# Nanobody substitutions against a Romboutsia maritimum PH domain-containing protein

The starting design was a 126-residue nanobody (VHH) that sat along a strand of a PH domain-containing protein from Romboutsia maritimum. All structures and effects on binding were computed, and none was tested experimentally.

Target, possibly one domain of the protein: MRKNTIVLKYKNEHSSTFKKSEIMNFEELKDWVESILNGKHTIENMIIKFAGRPKMVLVDRSEIRQIEILETRQIDVLV

Starting design: QVQLVESGGGPVEAGGSLRLSCAASGRTFERPYYAWFRQAPGKEREFLSVLNFRDGSTSIADSVKGRFTMSRDPAKITVYLQMNGLKPEDTAVYYCAAAGRRNGAVVFDDSPKVDWGQGTQVTVSS

Co-folded model of the target and the binder:
Amino acid sequence: MRKNTIVLKYKNEHSSTFKKSEIMNFEELKDWVESILNGKHTIENMIIKFAGRPKMVLVDRSEIRQIEILETRQIDVLV
Amino acid sequence: QVQLVESGGGPVEAGGSLRLSCAASGRTFERPYYAWFRQAPGKEREFLSVLNFRDGSTSIADSVKGRFTMSRDPAKITVYLQMNGLKPEDTAVYYCAAAGRRNGAVVFDDSPKVDWGQGTQVTVSS
């Protein structure tokens, strides 16, 4: 199984979805959210940088209500 | 909705310092997050720092941490970028941007929900 999508659900009921293929620093984002889920000390703000375009998203830990880490299974079918 | 005027750029020798300013006017309450970006010739626009104008808190990109700091003056509705230890690779057009929270996050992109300044040139010579 590969953890390749992170969904951040905010206190105002909106959400952001970040796919590994779109995020330059996806592993940093994943480590940050896993630290939150495990109750570890984390930095308050996460900067998420998109690959191939000049887009940046700032997420505050305090705005997050729920975190989902979605795993997809890559199934190779040989026919 | 927010007009942004950058200033303070110019030529500087390597090892030198500059302080950039970004004065904001208009509907500034609606867009309280301010960021600095830069773009060197032939490169993508690079995020440098972001400030929440309501409380003054900042985050800065690892590539410039320790050399660049961001601050504000609430009376002038102005943000600053203090740049120390400048190197030739810091040569770029520096842009200020203003944004609000968009669906729980703060997003800086090319959409009309972000106001961008016209940029100020910084040129670092050896």

Numbering is sequential along each chain, and residues are the binder's unless marked as the target's.

In CDR3, Val106 and Phe108 packed against target Leu58 and Met56, respectively, and paired with them through backbone hydrogen bonds. Tyr33 (CDR1) and Val50 (CDR2) also met target Leu58, while framework Phe37 and Phe47 covered target Met56. Around this hydrophobic patch, Arg101 formed a salt bridge with target Asp60, and Ser59 hydrogen-bonded to target Asn45. Each mutant was made from and compared with the parent, the best design so far.

## 1. p.Tyr33Trp/p.Val107Gln

Tyr33 rested on target Leu58, and Val107 in CDR3 on target Lys55 and Val57. The mutant was predicted to bind worse. Trp33 kept its contact and reached target Asp60, while Gln107 lost target Lys55. Either the bulkier ring or the polar glutamine could have been responsible.

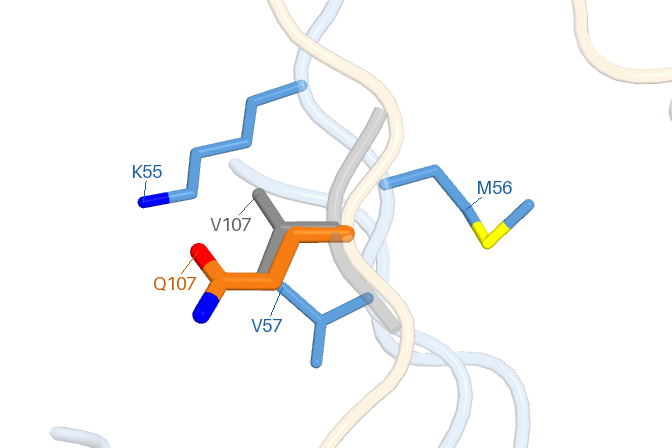
p.Val107Gln beside target Lys55, Met56 and Val57, with the old side chain gray, the new one orange and target residues blue. The close-ups each come from a single predicted structure, whose polar contacts are dashed; only those that persist from model to model count as bonds in the text.

## 2. p.Tyr33Leu/p.Ala105Ile/p.Val107Ile

Tyr33 and Val107 had their starting contacts, and Ala105 in CDR3 grazed target Tyr10, Ser16 and Val57 through Val59. The predicted effect was negative. Ile105 met target Tyr10 and Val57, and Ile107 kept valine's partners, but Leu33 made no lasting contact. Arg101 and Phe108 also lost packing, so the losses may have outweighed the gain.

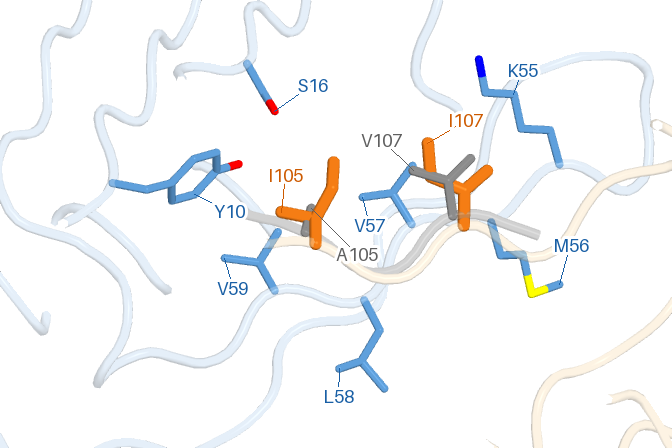
p.Ala105Ile/p.Val107Ile with target Tyr10, Ser16 and Lys55 through Val59.

## 3. p.Ala99Pro/p.Gly100Ala/p.Lys113Glu

None of these CDR3 residues touched the target consistently. Together, the substitutions were expected to hurt badly. The new residues made no lasting contact either, but Arg101 lost target Asp60 and Glu63, and Val107 lost target Val57. Adding proline and removing glycine may have reshaped the base of the loop.

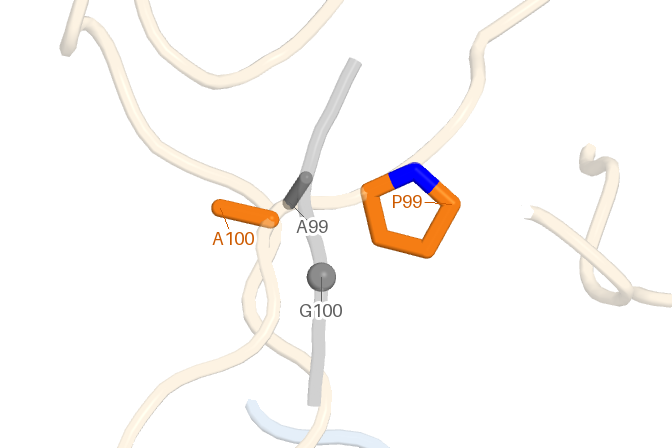
p.Ala99Pro/p.Gly100Ala, with no target residue near enough to draw.

## 4. p.Asn103Tyr/p.Gly104Pro

In the middle of CDR3, Asn103 lay against target His14, and Gly104 brushed target Tyr10, Asn12 and Glu63. This pair was predicted to bind far worse. The mutant could not be placed reliably on the target. Proline may have ruled out a turn that glycine allowed.

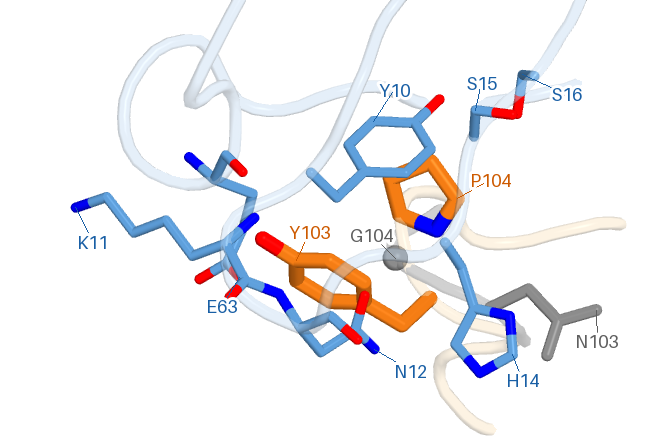
p.Asn103Tyr/p.Gly104Pro overlaid on the parent's pose, near target Tyr10, Asn12, His14 and Glu63.

## 5. p.Asp110Tyr

Asp110 in CDR3 only skimmed target Pro54. The substitution was predicted to be harmful. Tyr110 packed against that proline, so the contacts did not explain the result.

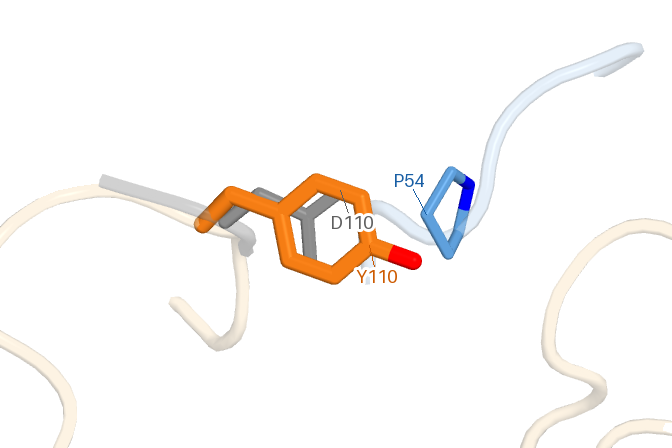
p.Asp110Tyr beside target Pro54.

## 6. p.Val107Arg

Val107 lay across target Lys55 and Val57. Arginine here was expected to hurt. It hydrogen-bonded to target Ser16 but gave up both packing contacts, and Asp109 lost target Lys55. A compact, strand-favoring valine probably suited this spot better than a long positive side chain near a lysine.

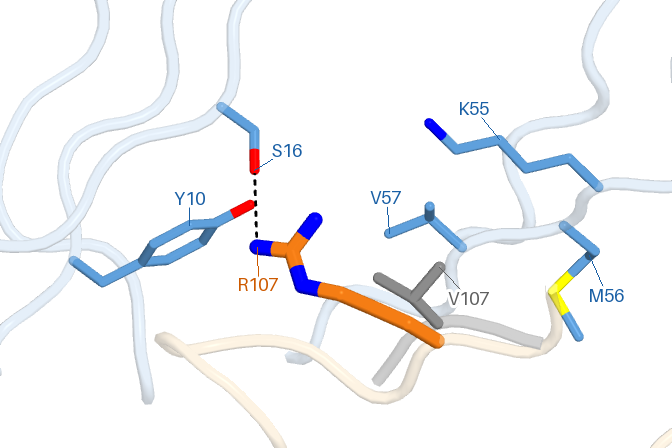
p.Val107Arg with target Tyr10, Ser16, Lys55 and Val57.

## 7. p.Ser59Tyr/p.Arg101His/p.Val107Tyr

Ser59 in CDR2 bonded to target Asn45, Arg101 engaged target Asp60 and Glu63, and Val107 touched target Lys55 and Val57. The predicted effect was strongly negative. Tyr59 traded the hydrogen bond for packing against target Ile47, and His101 made only a hydrogen bond to target Asp60. Tyr107 kept its packing and bonded to target Ser16. Losing the salt bridge was one plausible cause.

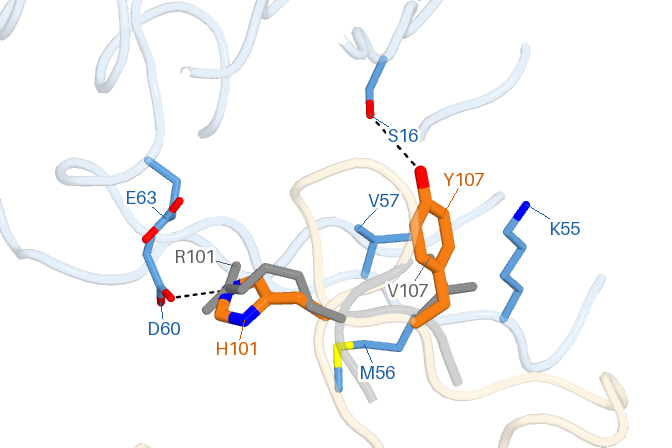
p.Arg101His/p.Val107Tyr with target Ser16, Lys55, Val57, Asp60 and Glu63.

## 8. p.Ser59Tyr/p.Asn103Tyr

Ser59 bonded to target Asn45, and Asn103 leaned on target His14. The mutant was predicted to bind worse. Tyr103 stayed on the histidine, while Tyr59 again moved to target Ile47, perhaps a poor exchange for the hydrogen bond. Since Tyr103 could be placed here, proline was the likelier source of trouble in mutant 4.

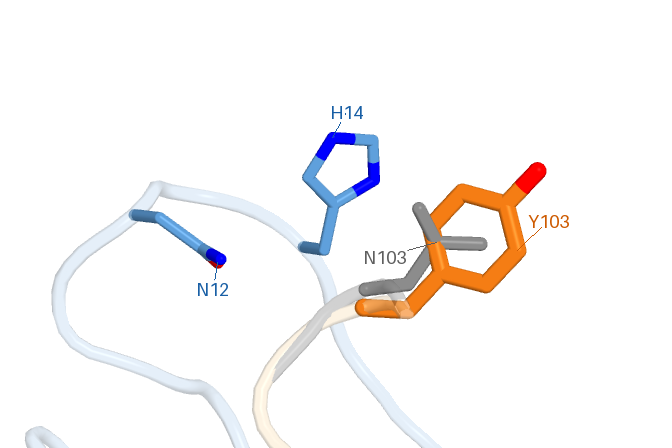
p.Asn103Tyr beside target Asn12 and His14.

## 9. p.Asn103Gly/p.Ala105Glu

Asn103 touched target His14, while Ala105 sat loosely near target Tyr10, Ser16 and Val57. The pair was predicted to be helpful, and this mutant became the parent. Glu105 hydrogen-bonded to target Tyr10 and Ser16 and packed against target Tyr10 and Val57. Its longer chain apparently filled space that alanine left open, bringing a carboxylate to the hydroxyl groups. Gly103 only grazed target Asn12 but may have eased the turn.

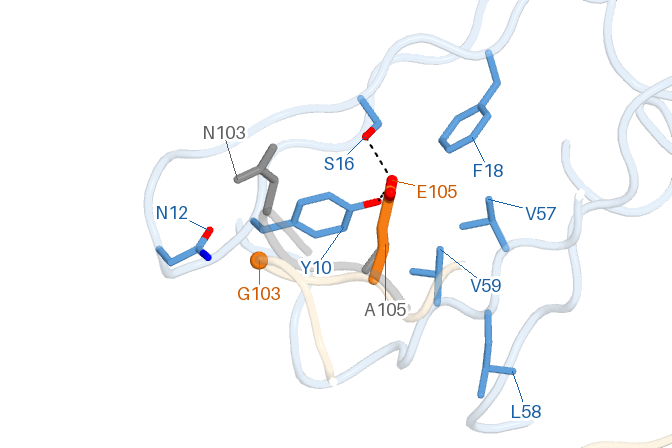
p.Asn103Gly/p.Ala105Glu with target Tyr10, Asn12, Ser16, Phe18 and Val57.

## 10. p.Val106Tyr/p.Phe108Leu/p.Ser111Asp

Val106 and Phe108 paired with target Leu58 and Met56, and Ser111, later in CDR3, had no stable contact. The predicted effect was positive, and all three substitutions were carried forward. The backbone bonds survived, although Leu108 lacked phenylalanine's packing. Tyr106 added packing and a hydrogen bond to target Glu63. Arg54 gained a salt bridge to that glutamate, and Arg101 switched to it from target Asp60, which now bonded to Tyr33. This polar network may have outweighed the packing lost by Arg45 on target Pro54 and Ser59 on target Ile47, but no substitution was isolated.

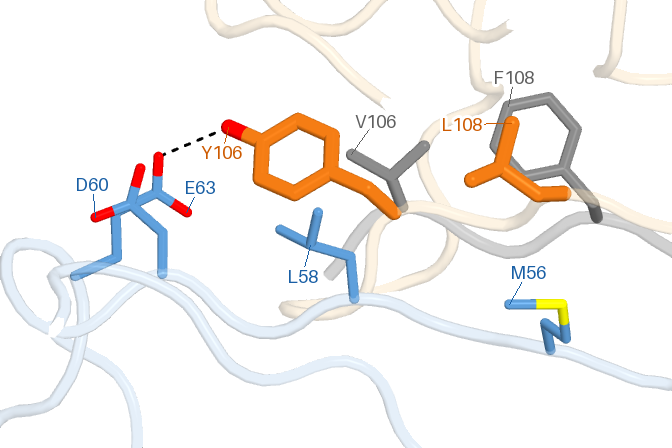
p.Val106Tyr/p.Phe108Leu with target Met56, Leu58, Asp60 and Glu63.

## 11. p.Gly104Pro/p.Glu105Phe/p.Tyr106Phe

In this parent, Gly104 lay lightly against the target, Glu105 engaged target Ser16, Phe18 and Val57, and Tyr106 held target Leu58 and Glu63. The combination was predicted to be very harmful. No trustworthy placement emerged, as with the earlier Pro104 mutant. Backbone strain may have contributed, and neither phenylalanine could supply the former side-chain hydrogen bonds.

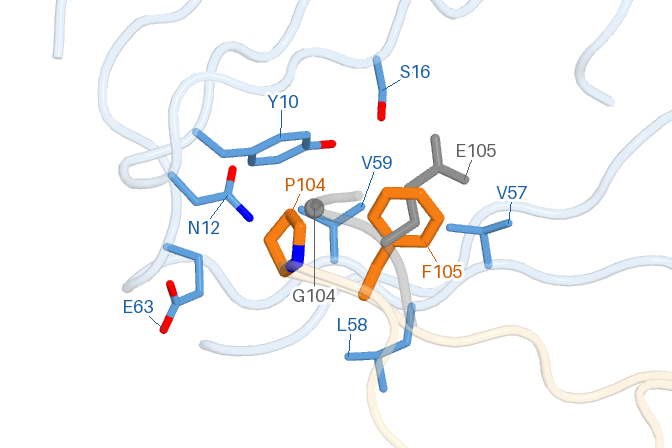
p.Gly104Pro/p.Glu105Phe with target Tyr10, Asn12, Ser16, Val57 and Glu63.

## 12. p.Arg54Lys/p.Gly103Asn

Arg54 in CDR2 formed salt bridges with target Asp60 and Glu63, and the Gly103 backbone bonded to target Asn12. The mutant was predicted to bind far worse. Lys54 held no steady contact, and Asn103 returned to target His14. Glu105 shifted toward target Tyr10, and Tyr106 lost target Glu63. Lysine perhaps could not span the acids as arginine's broad guanidinium did, though the reversion at 103 may also have mattered.

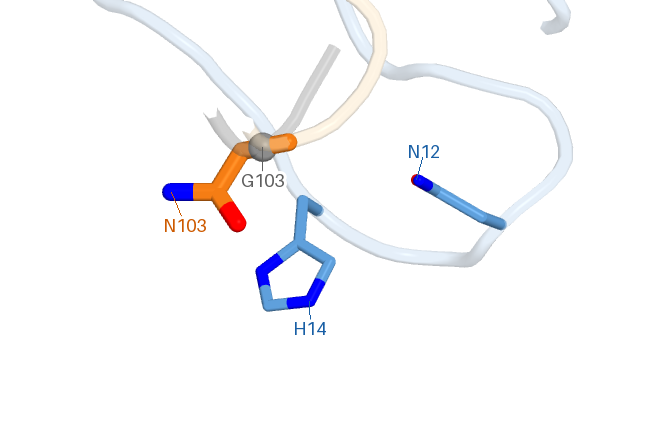
p.Gly103Asn beside target Asn12 and His14.

## 13. p.Tyr33Thr

Tyr33 covered target Leu58 and hydrogen-bonded to target Asp60. Threonine was expected to hurt greatly. It scarcely reached the leucine and lost the bond. Tyrosine's combination of length, ring and terminal hydroxyl probably mattered, consistent with the earlier tryptophan and leucine mutants.

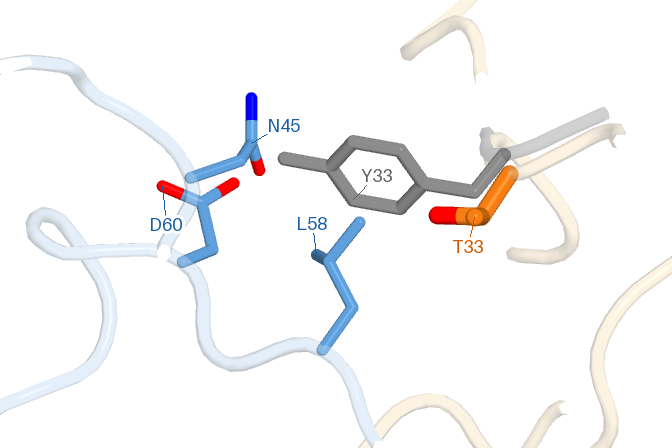
p.Tyr33Thr with target Asn45, Leu58 and Asp60.

## 14. p.Lys113Gln

Lys113 had no regular partner on the target. The substitution was predicted to be harmless, with about no change, and the parent was retained. Gln113 also stayed clear, while Asp109 gained a bond to the backbone of target Met56. This positive charge seemed dispensable.

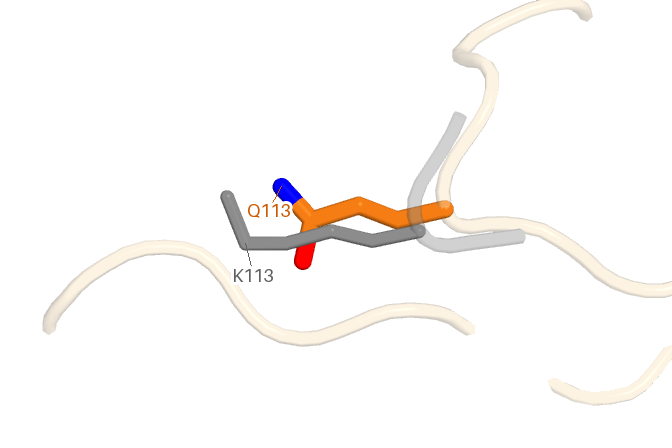
p.Lys113Gln, with no target residue within drawing range.

## 15. p.Pro112Asp

Pro112, late in CDR3, made no persistent target contact. The mutant was predicted to bind better and became the parent. Asp112 made none either, but Leu108 now packed against target Ile47, Met56 and Leu58. Removing proline's constraint may have let the loop settle onto this patch.

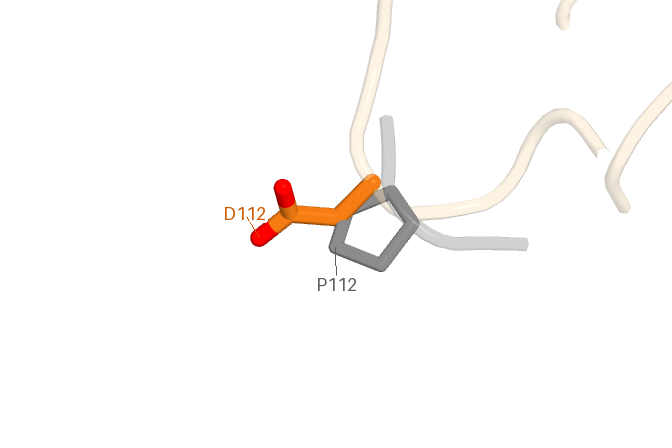
p.Pro112Asp, with no target residue close enough to show.

## 16. p.Leu108Gln

Leu108 nestled among target Ile47, Met56 and Leu58 and paired with the methionine's backbone. The predicted effect was severely negative. The model found no reliable binding arrangement, probably because a polar amide was ill suited to this hydrophobic site.

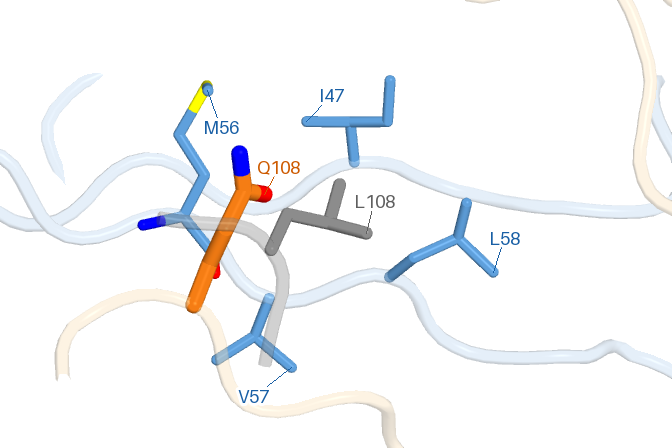
p.Leu108Gln with target Ile47, Met56, Val57 and Leu58.

## The final design

Mutant 15 was the best overall, carrying p.Asn103Gly/p.Ala105Glu/p.Val106Tyr/p.Phe108Leu/p.Ser111Asp/p.Pro112Asp. It was predicted to bind far better than the starting design, with a confidently modeled interface.

Final design: QVQLVESGGGPVEAGGSLRLSCAASGRTFERPYYAWFRQAPGKEREFLSVLNFRDGSTSIADSVKGRFTMSRDPAKITVYLQMNGLKPEDTAVYYCAAAGRRGGEYVLDDDDKVDWGQGTQVTVSS

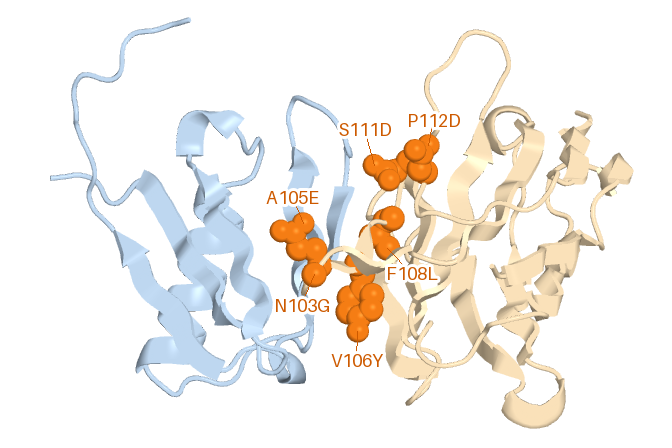
The final complex, with the target pale blue, the binder pale orange and side chains differing from the start as orange spheres.

## What this target wants

The predictions favored a CDR3 that paired its backbone at 106 and 108 with target Leu58 and Met56. Leu108, Phe47, Val50 and Tyr33 supplied nonpolar cover for the patch these formed with target Ile47. The acidic edge at target Asp60 and Glu63 suited tyrosines at 33 and 106 and arginines at 54 and 101. Glycines at 103 and 104, glutamate at 105 reaching target Ser16, and valine at 107 completed the preferred loop, although several of these were only tested in combination. Away from the interface, aspartate was favored over proline at 112.

The predictions argued against a short side chain at 33, arginine at 107, a polar residue at 108, tyrosine at 110 and, less directly, proline at 104.